# Mutating an antibody Fv against acyl carrier protein

The target is acyl carrier protein from Marinoscillum sp.

Target sequence: MITTAEIESLIKEMISKETGIRLTDMSSQSSFHQLGLDSVNSLFLLGDLEDALNLDIDPLSLYDNPTIESFSAYINDLQNARI

Starting Fv, numbered sequentially along each chain (H: heavy, L: light; target residues unprefixed): VH: QVQLPESGPRLVKPSETLSLTCSVSGESSSTGYVIITWIRQHPGKGLEWIGNIESSENTNYSPSLKTRLTISIDTSKNQFYLRLNSATAADTAVYYCARSPGSGGGDGWGFILFIVWGQGTTVTVSS VL: DIVMTQSPLSLPVTPGEPASISCRSSQSVEYYYGFDLIDWYLQKPGQSPQLLIYLARWRFSGVPDRFSGSGSGTYFTLKISRVEAEDVGVYYCMQQSEDTITFGQGTKVEIK

Modelled complex:
Amino acid sequence: MITTAEIESLIKEMISKETGIRLTDMSSQSSFHQLGLDSVNSLFLLGDLEDALNLDIDPLSLYDNPTIESFSAYINDLQNARI
Amino acid sequence: QVQLPESGPRLVKPSETLSLTCSVSGESSSTGYVIITWIRQHPGKGLEWIGNIESSENTNYSPSLKTRLTISIDTSKNQFYLRLNSATAADTAVYYCARSPGSGGGDGWGFILFIVWGQGTTVTVSS
Amino acid sequence: DIVMTQSPLSLPVTPGEPASISCRSSQSVEYYYGFDLIDWYLQKPGQSPQLLIYLARWRFSGVPDRFSGSGSGTYFTLKISRVEAEDVGVYYCMQQSEDTITFGQGTKVEIK
């Protein structure tokens, strides 16, 4: 299990690797929409997070948790619920 | 709650234009981007996709209807329009509009889920 | 165009029995990143359709856990573990490709 802060860092790295957006151009409050991501463009993030964290992540959760911080909190809650 | 009432003339004469309006109300505008899809169901038959439009005005049309079809939006009224020219008896159906979360960023295509449906309106094309 | 073929087209059931509906696509429906873009809808008598399952296996909010979806590539299945009277209606699978959407013919589930 990793912390919400570590999840945020991981998400930023994954976005940066896929899109080329610099880490310094993202904050916790950044929305995926403002970063130019949509449901299709964000599917890589779900795949990468599932692999990294061994989770099963509902694709609709990106619509409910549209910012890096809100999605990171959701992922943290998802980790805690699996035990 | 999001509502999607469909409205328009229930009887259309052959060769005339079938025109329908989908009025979107509730919380649909709070997320910015949506996709509205028109779907029809012929008497006693299954569902047929007609086409869709995003908040950005990008459209996709069913190949079988494309030459007769226009889907448009009035963003000031949150209304979506279906126009199907040169109507025939084969266009008699129940017409639905359905709402999906939209692609937000510019790729114009997201995966489409019909999470809210209108109650449908019956259009009959006959003389 | 991708053709979606459902089987069976009519499925009489006894309440409490399992039910299974299959959907076969004429070609792969995989989209980006290995996701299968197959959804399942139910149209109850006199009602508009409602979403049950999305991306082959995810239950939409409020859908009972007796509904499950599975499959990949060209073959997909919707299962109802114990059919209830409220589950009657017509079930549709749906695919979406880059620029088209296609429904299966529908499977009518009814109490026998």

All structures and binding effects here are computed, not measured, and may be mistaken.

## 1. Light framework and CDR-L2

The starting design is our first reference. Its framework residue L:Tyr54 hydrogen-bonds to the target's Asp58 and rests against Leu60, while L:Leu55 touches Pro59. What is the expected affinity change with leucine in place of L:Tyr54 and histidine in place of L:Leu55?

Prediction: A large decrease. No reliable bound structure emerges, and neither mutation can be blamed alone.

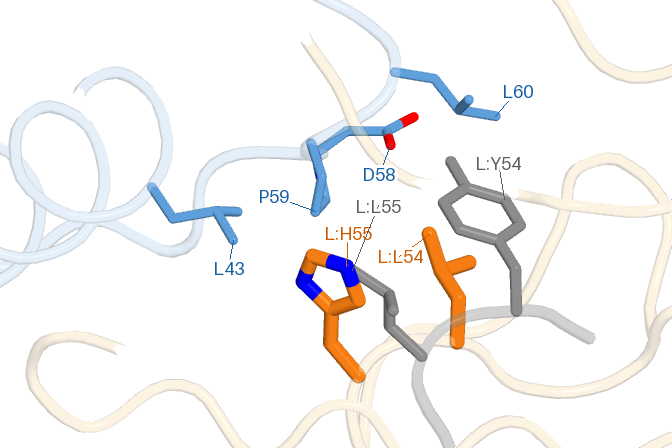
Leucine at L:54 and histidine at L:55 near Asp58, Pro59 and Leu60, with old side chains gray, new ones orange and target residues blue. Here and below, any dashes link polar atoms that lie close in one sampled model; a bond that most other predictions lack is treated as absent in the text.

## 2. CDR-L1

L:Tyr33 hydrogen-bonds to Glu18 and lies against Leu43 and Phe44. Could arginine in place of L:Tyr33 weaken the interaction?

Prediction: Unlikely; it should strengthen it, and this mutant becomes the reference. The arginine makes no lasting contact, so the gain may be indirect: H:Asp107 now meets His33, H:Phe111 meets Pro59, and L:Tyr31 meets Leu43.

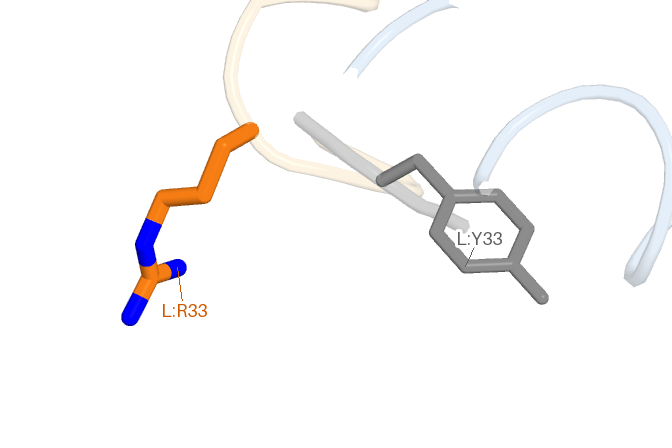
Arginine at L:33, with no target residue close enough to draw.

## 3. CDR-H3

H:Trp109 leans on Tyr63, and H:Gly110 grazes Ser39 and Val40. Would phenylalanine in place of H:Trp109 and tyrosine in place of H:Gly110 make binding worse or better?

Prediction: Neither, so the reference stays. The phenylalanine only brushes the target, while the tyrosine covers Asp38, Ser39, Leu62 and Tyr63, perhaps taking over the tryptophan's role.

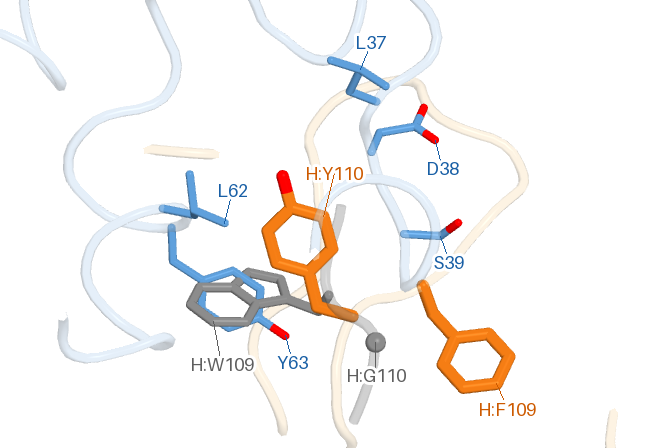
Phenylalanine at H:109 and tyrosine at H:110, with Asp38, Ser39 and Tyr63.

## 4. CDR-H3, CDR-L1 and CDR-L2

H:Trp109 contacts Tyr63; L:Phe35 covers Leu43, Leu46, Gly47 and Pro59; L:Arg57 forms a salt bridge with Asp56. Would a mutant with leucine in place of H:Trp109, tyrosine in place of L:Phe35 and serine in place of L:Arg57 bind less well than the reference?

Prediction: Yes, less well. Leucine only skims Ser39, tyrosine keeps just Leu43, and the salt bridge disappears. Losing that charge pair plausibly contributes.

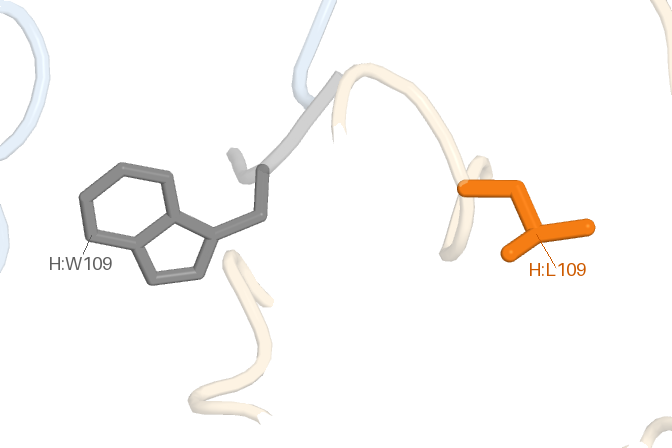
Leucine at H:109, with no target residue near enough to show.

## 5. CDR-L2

L:Trp58 stretches across Asp56, Ile57, Asp58 and Pro59. Does asparagine in place of L:Trp58 weaken or strengthen the association?

Prediction: It weakens it greatly, leaving no trustworthy pose. A small polar side chain probably cannot replace the ring's broad packing surface.

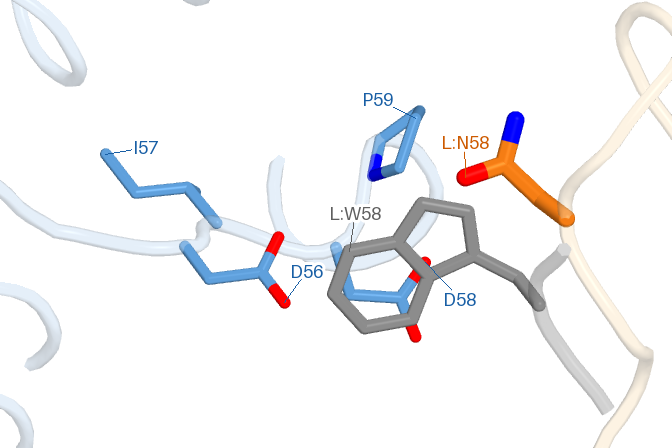
Asparagine at L:58, with Asp56 through Pro59.

## 6. CDR-H3

H:Ser103 grazes Tyr63, and H:Trp109 rests against it. How should affinity change with arginine in place of H:Ser103 and leucine in place of H:Trp109?

Prediction: It decreases. Arginine finds no stable partner and leucine makes only glancing contacts, which may leave Tyr63 poorly covered.

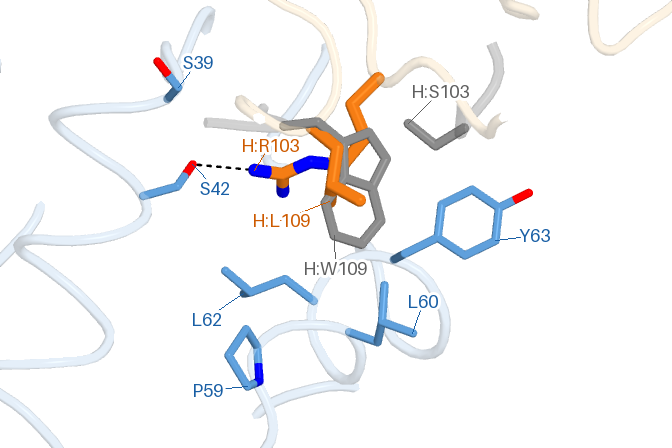
Arginine at H:103 and leucine at H:109, with Ser39, Leu60 and Tyr63.

## 7. CDR-H3, CDR-L1 and CDR-L2

H:Trp109 touches Tyr63, L:Tyr31 meets Val40 and Leu43, and L:Trp58 spans Asp56 through Pro59. Could leucine in place of H:Trp109, lysine in place of L:Tyr31 and asparagine in place of L:Trp58 weaken the interaction?

Prediction: Yes, likely by a lot, and the complex cannot be modelled confidently. Mutant 5 suggests that losing L:Trp58 is enough.

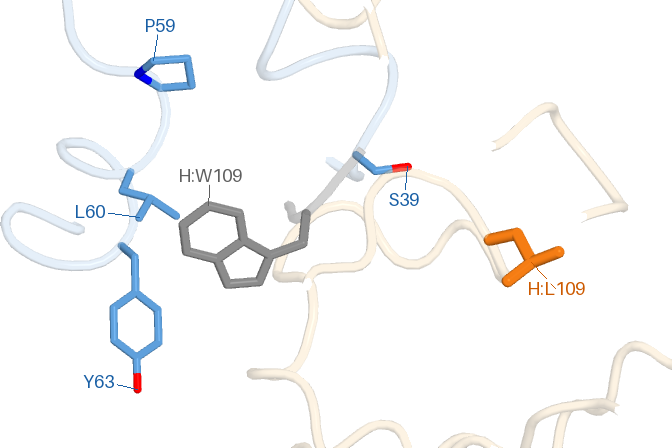
Leucine at H:109, overlaid on the reference pose with Ser39, Leu60 and Tyr63.

## 8. CDR-H3 and CDR-L1

H:Trp109 contacts Tyr63, H:Phe111 contacts Pro59, and L:Phe35 covers Leu43, Leu46, Gly47 and Pro59. Would asparagine in place of H:Trp109, serine in place of H:Phe111 and glycine in place of L:Phe35 make binding worse or better?

Prediction: Far worse, with no dependable structure. Removing three aromatic side chains probably strips away too much hydrophobic packing.

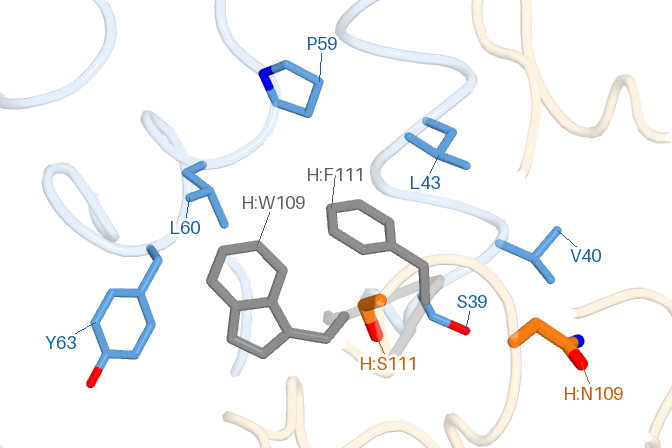
Asparagine at H:109 and serine at H:111, overlaid on the reference pose with Ser39, Pro59 and Tyr63.

## 9. CDR-H3 and CDR-L1

H:Ser103 brushes Tyr63, L:Tyr32 meets Leu43 and Phe44, and L:Phe35 covers Leu43, Leu46, Gly47 and Pro59. Would a mutant with phenylalanine in place of H:Ser103, isoleucine in place of L:Tyr32 and tyrosine in place of L:Phe35 bind less well?

Prediction: No, far better, and it becomes the reference. The pose shifts. H:Phe103 settles against Leu62 and Tyr63 and makes a backbone hydrogen bond to His33. L:Ile32 meets the hydrophobic Val40, Leu43 and Phe44, while L:Tyr35 keeps Leu43 and Pro59 and hydrogen-bonds to Glu50. L:Arg33 also reaches Phe44 and Gly47. Better hydrophobic coverage probably helps, though no single mutation can take the credit.

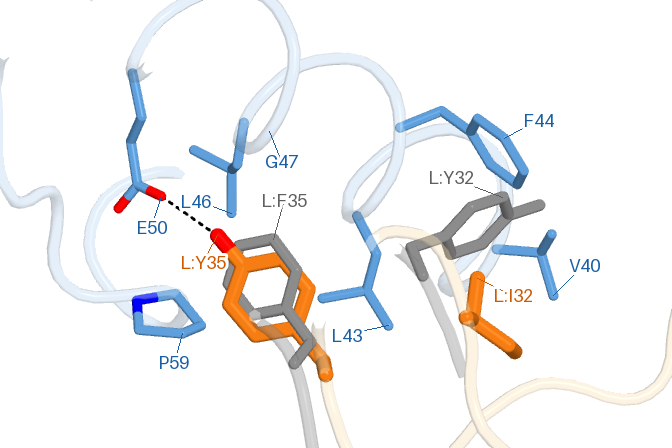
Isoleucine at L:32 and tyrosine at L:35, with Val40, Leu43, Phe44 and Glu50.

## 10. CDR-H3

H:Gly104 skims His33 and Leu37, and H:Trp109 now only grazes Val40. Do serine in place of H:Gly104 and leucine in place of H:Trp109 weaken or strengthen the association?

Prediction: Neither, and the reference stands. Leucine brushes Ser39, and serine hydrogen-bonds to the backbone of Gly36 and Leu37. Those bonds may merely replace bonds to water.

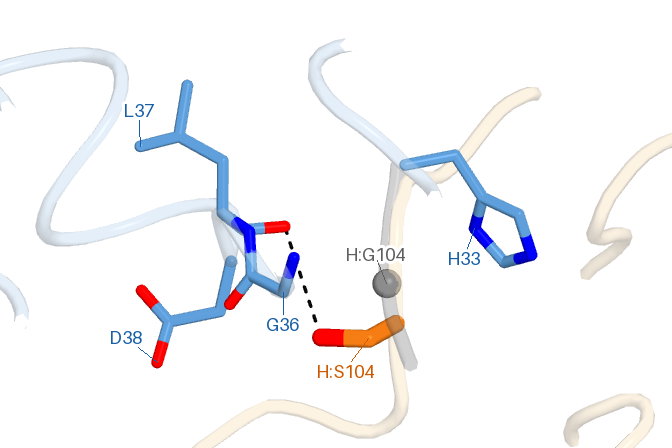
Serine at H:104, with His33, Gly36 and Leu37.

## 11. CDR-H3

H:Gly106 has no consistent target contact. What affinity change is expected with serine in place of H:Gly106?

Prediction: None to speak of, so it is not kept. Serine just reaches Asp38, apparently too lightly to matter.

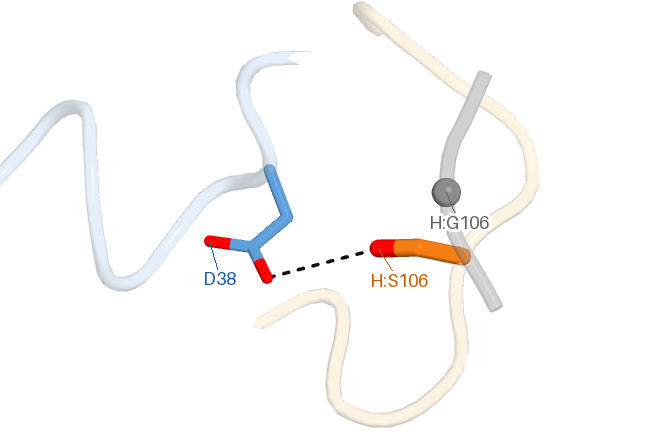
Serine at H:106, with Asp38.

## 12. CDR-H1 and CDR-L1

H:Ser30 hydrogen-bonds to Tyr63's backbone, and L:Tyr35 engages Leu43, Pro59 and Glu50. Could valine in place of H:Ser30 and glycine in place of L:Tyr35 weaken the interaction?

Prediction: Yes, it likely weakens it greatly. Both positions lose their hold, presumably because valine has no hydroxyl and glycine no side chain.

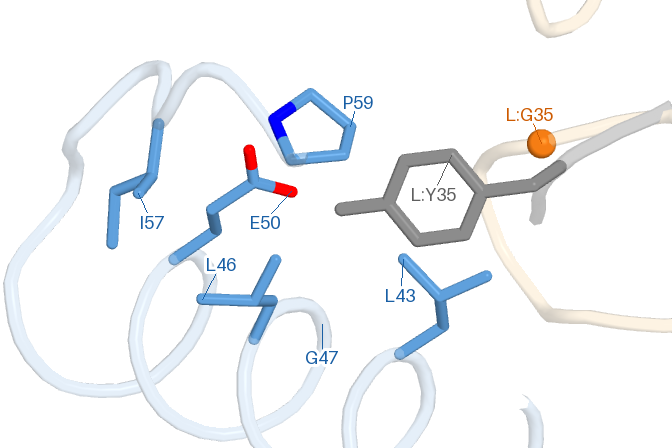
Glycine at L:35, with Leu43, Glu50 and Pro59.

## 13. CDR-H3 and light framework

H:Phe103 engages His33, Leu62 and Tyr63; H:Gly108 has no regular partner; L:Tyr54 bonds to Asp58 and touches Pro59 and Leu60. Would valine in place of H:Phe103, asparagine in place of H:Gly108 and methionine in place of L:Tyr54 make binding worse or better?

Prediction: Worse. Valine contacts Phe32, Leu37, Asp38 and Tyr63, asparagine stays unengaged, and methionine retains only Leu60. The lost rings and Asp58 bond are plausible causes.

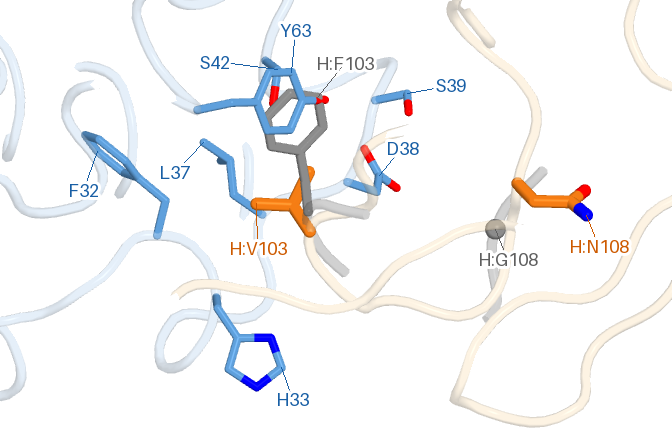
Valine at H:103 and asparagine at H:108, with Phe32, Leu37, Asp38 and Tyr63.

## 14. CDR-L1 and light framework

L:Tyr35 and L:Tyr54 both touch Pro59 and hydrogen-bond to Glu50 and Asp58, respectively. Would a mutant with leucine in place of L:Tyr35 and tryptophan in place of L:Tyr54 bind less well?

Prediction: Yes, far less well, with no convincing pose. Both hydroxyls are gone, and tryptophan may be too bulky here.

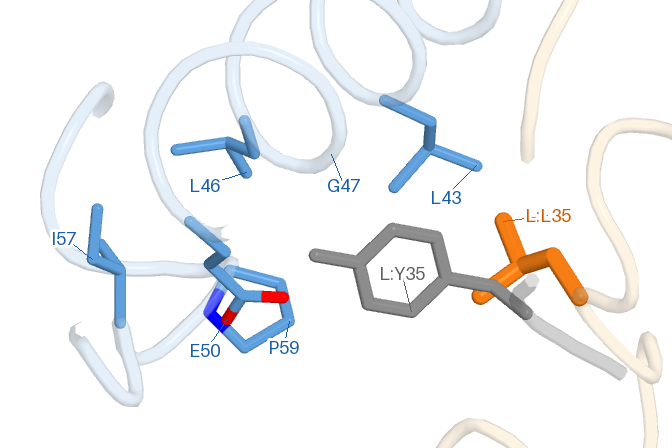
Leucine at L:35, overlaid on the reference pose with Leu43, Glu50 and Pro59.

## 15. CDR-H3

H:Pro101 sits against Tyr63. Does leucine in place of H:Pro101 weaken or strengthen the association?

Prediction: It does neither, so proline stays. Leucine keeps the same contact, suggesting that either nonpolar side chain serves.

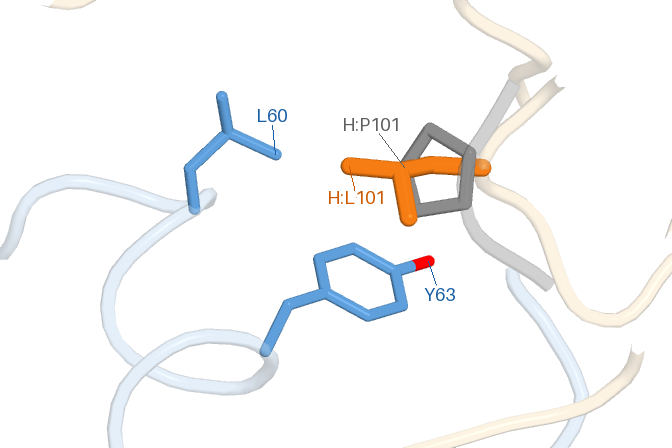
Leucine at H:101, with Leu60 and Tyr63.

## 16. CDR-H3

H:Gly105 lightly touches His33, Gly36 and Leu37, and H:Trp109 grazes Val40. What is the expected affinity change with asparagine in place of H:Gly105 and leucine in place of H:Trp109?

Prediction: An increase, and both mutations are kept. Asparagine hydrogen-bonds to His33 and to the backbone of His33 and Leu37, while leucine makes a backbone hydrogen bond to Ser39. The amide plausibly suits this exposed backbone, though neither mutation is tested alone.

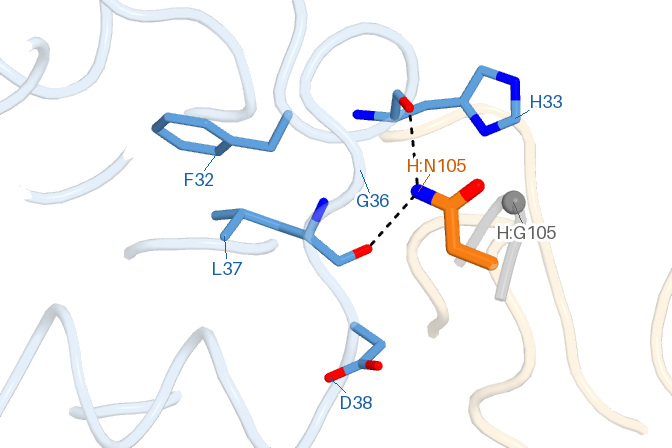
Asparagine at H:105, with His33, Gly36 and Leu37.

## What this target wants

Mutant 16 is the best design, predicted to bind far better than the start. It carries H:Phe103, H:Asn105, H:Leu109, L:Ile32, L:Arg33 and L:Tyr35.

Final sequence: VH: QVQLPESGPRLVKPSETLSLTCSVSGESSSTGYVIITWIRQHPGKGLEWIGNIESSENTNYSPSLKTRLTISIDTSKNQFYLRLNSATAADTAVYYCARSPGFGNGDGLGFILFIVWGQGTTVTVSS VL: DIVMTQSPLSLPVTPGEPASISCRSSQSVEYIRGYDLIDWYLQKPGQSPQLLIYLARWRFSGVPDRFSGSGSGTYFTLKISRVEAEDVGVYYCMQQSEDTITFGQGTKVEIK

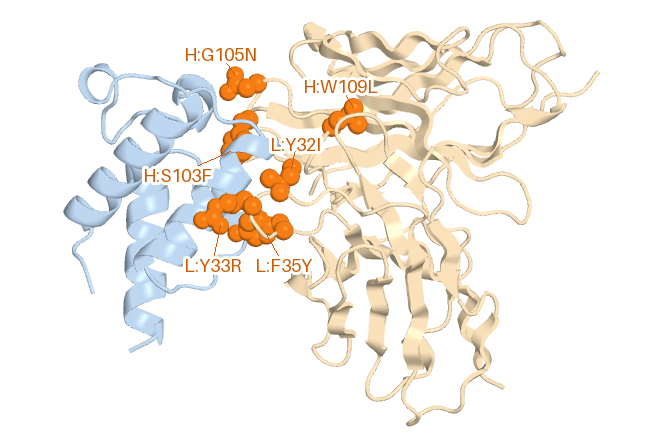
The final complex, with the target pale blue, the binder pale orange and mutated side chains as orange spheres.

The predictions favor hydrophobic packing edged with polar partners. In the light chain, that means tryptophan at L:58 across Asp56 through Pro59, nonpolar L:Ile32 against Val40, Leu43 and Phe44, and tyrosines at L:35 and L:54 bonding to Glu50 and Asp58. Arginines complement the acidic surface: L:Arg57 pairs with Asp56 and, in the final model, L:Arg33 pairs with Asp48 and Asp51.

In the heavy chain, they favor aromatic H:Phe103 and H:Phe111 around Tyr63, with hydrogen-bonding H:Asn105 beside His33 and Leu37. Positions H:101 and H:106 tolerate the substitutions tried.

The clearest change to avoid is a small polar residue at L:58. Every mutant lacking an aromatic ring at L:35, tyrosine at L:54 or arginine at L:57 is also predicted to bind worse, although each carries other mutations too.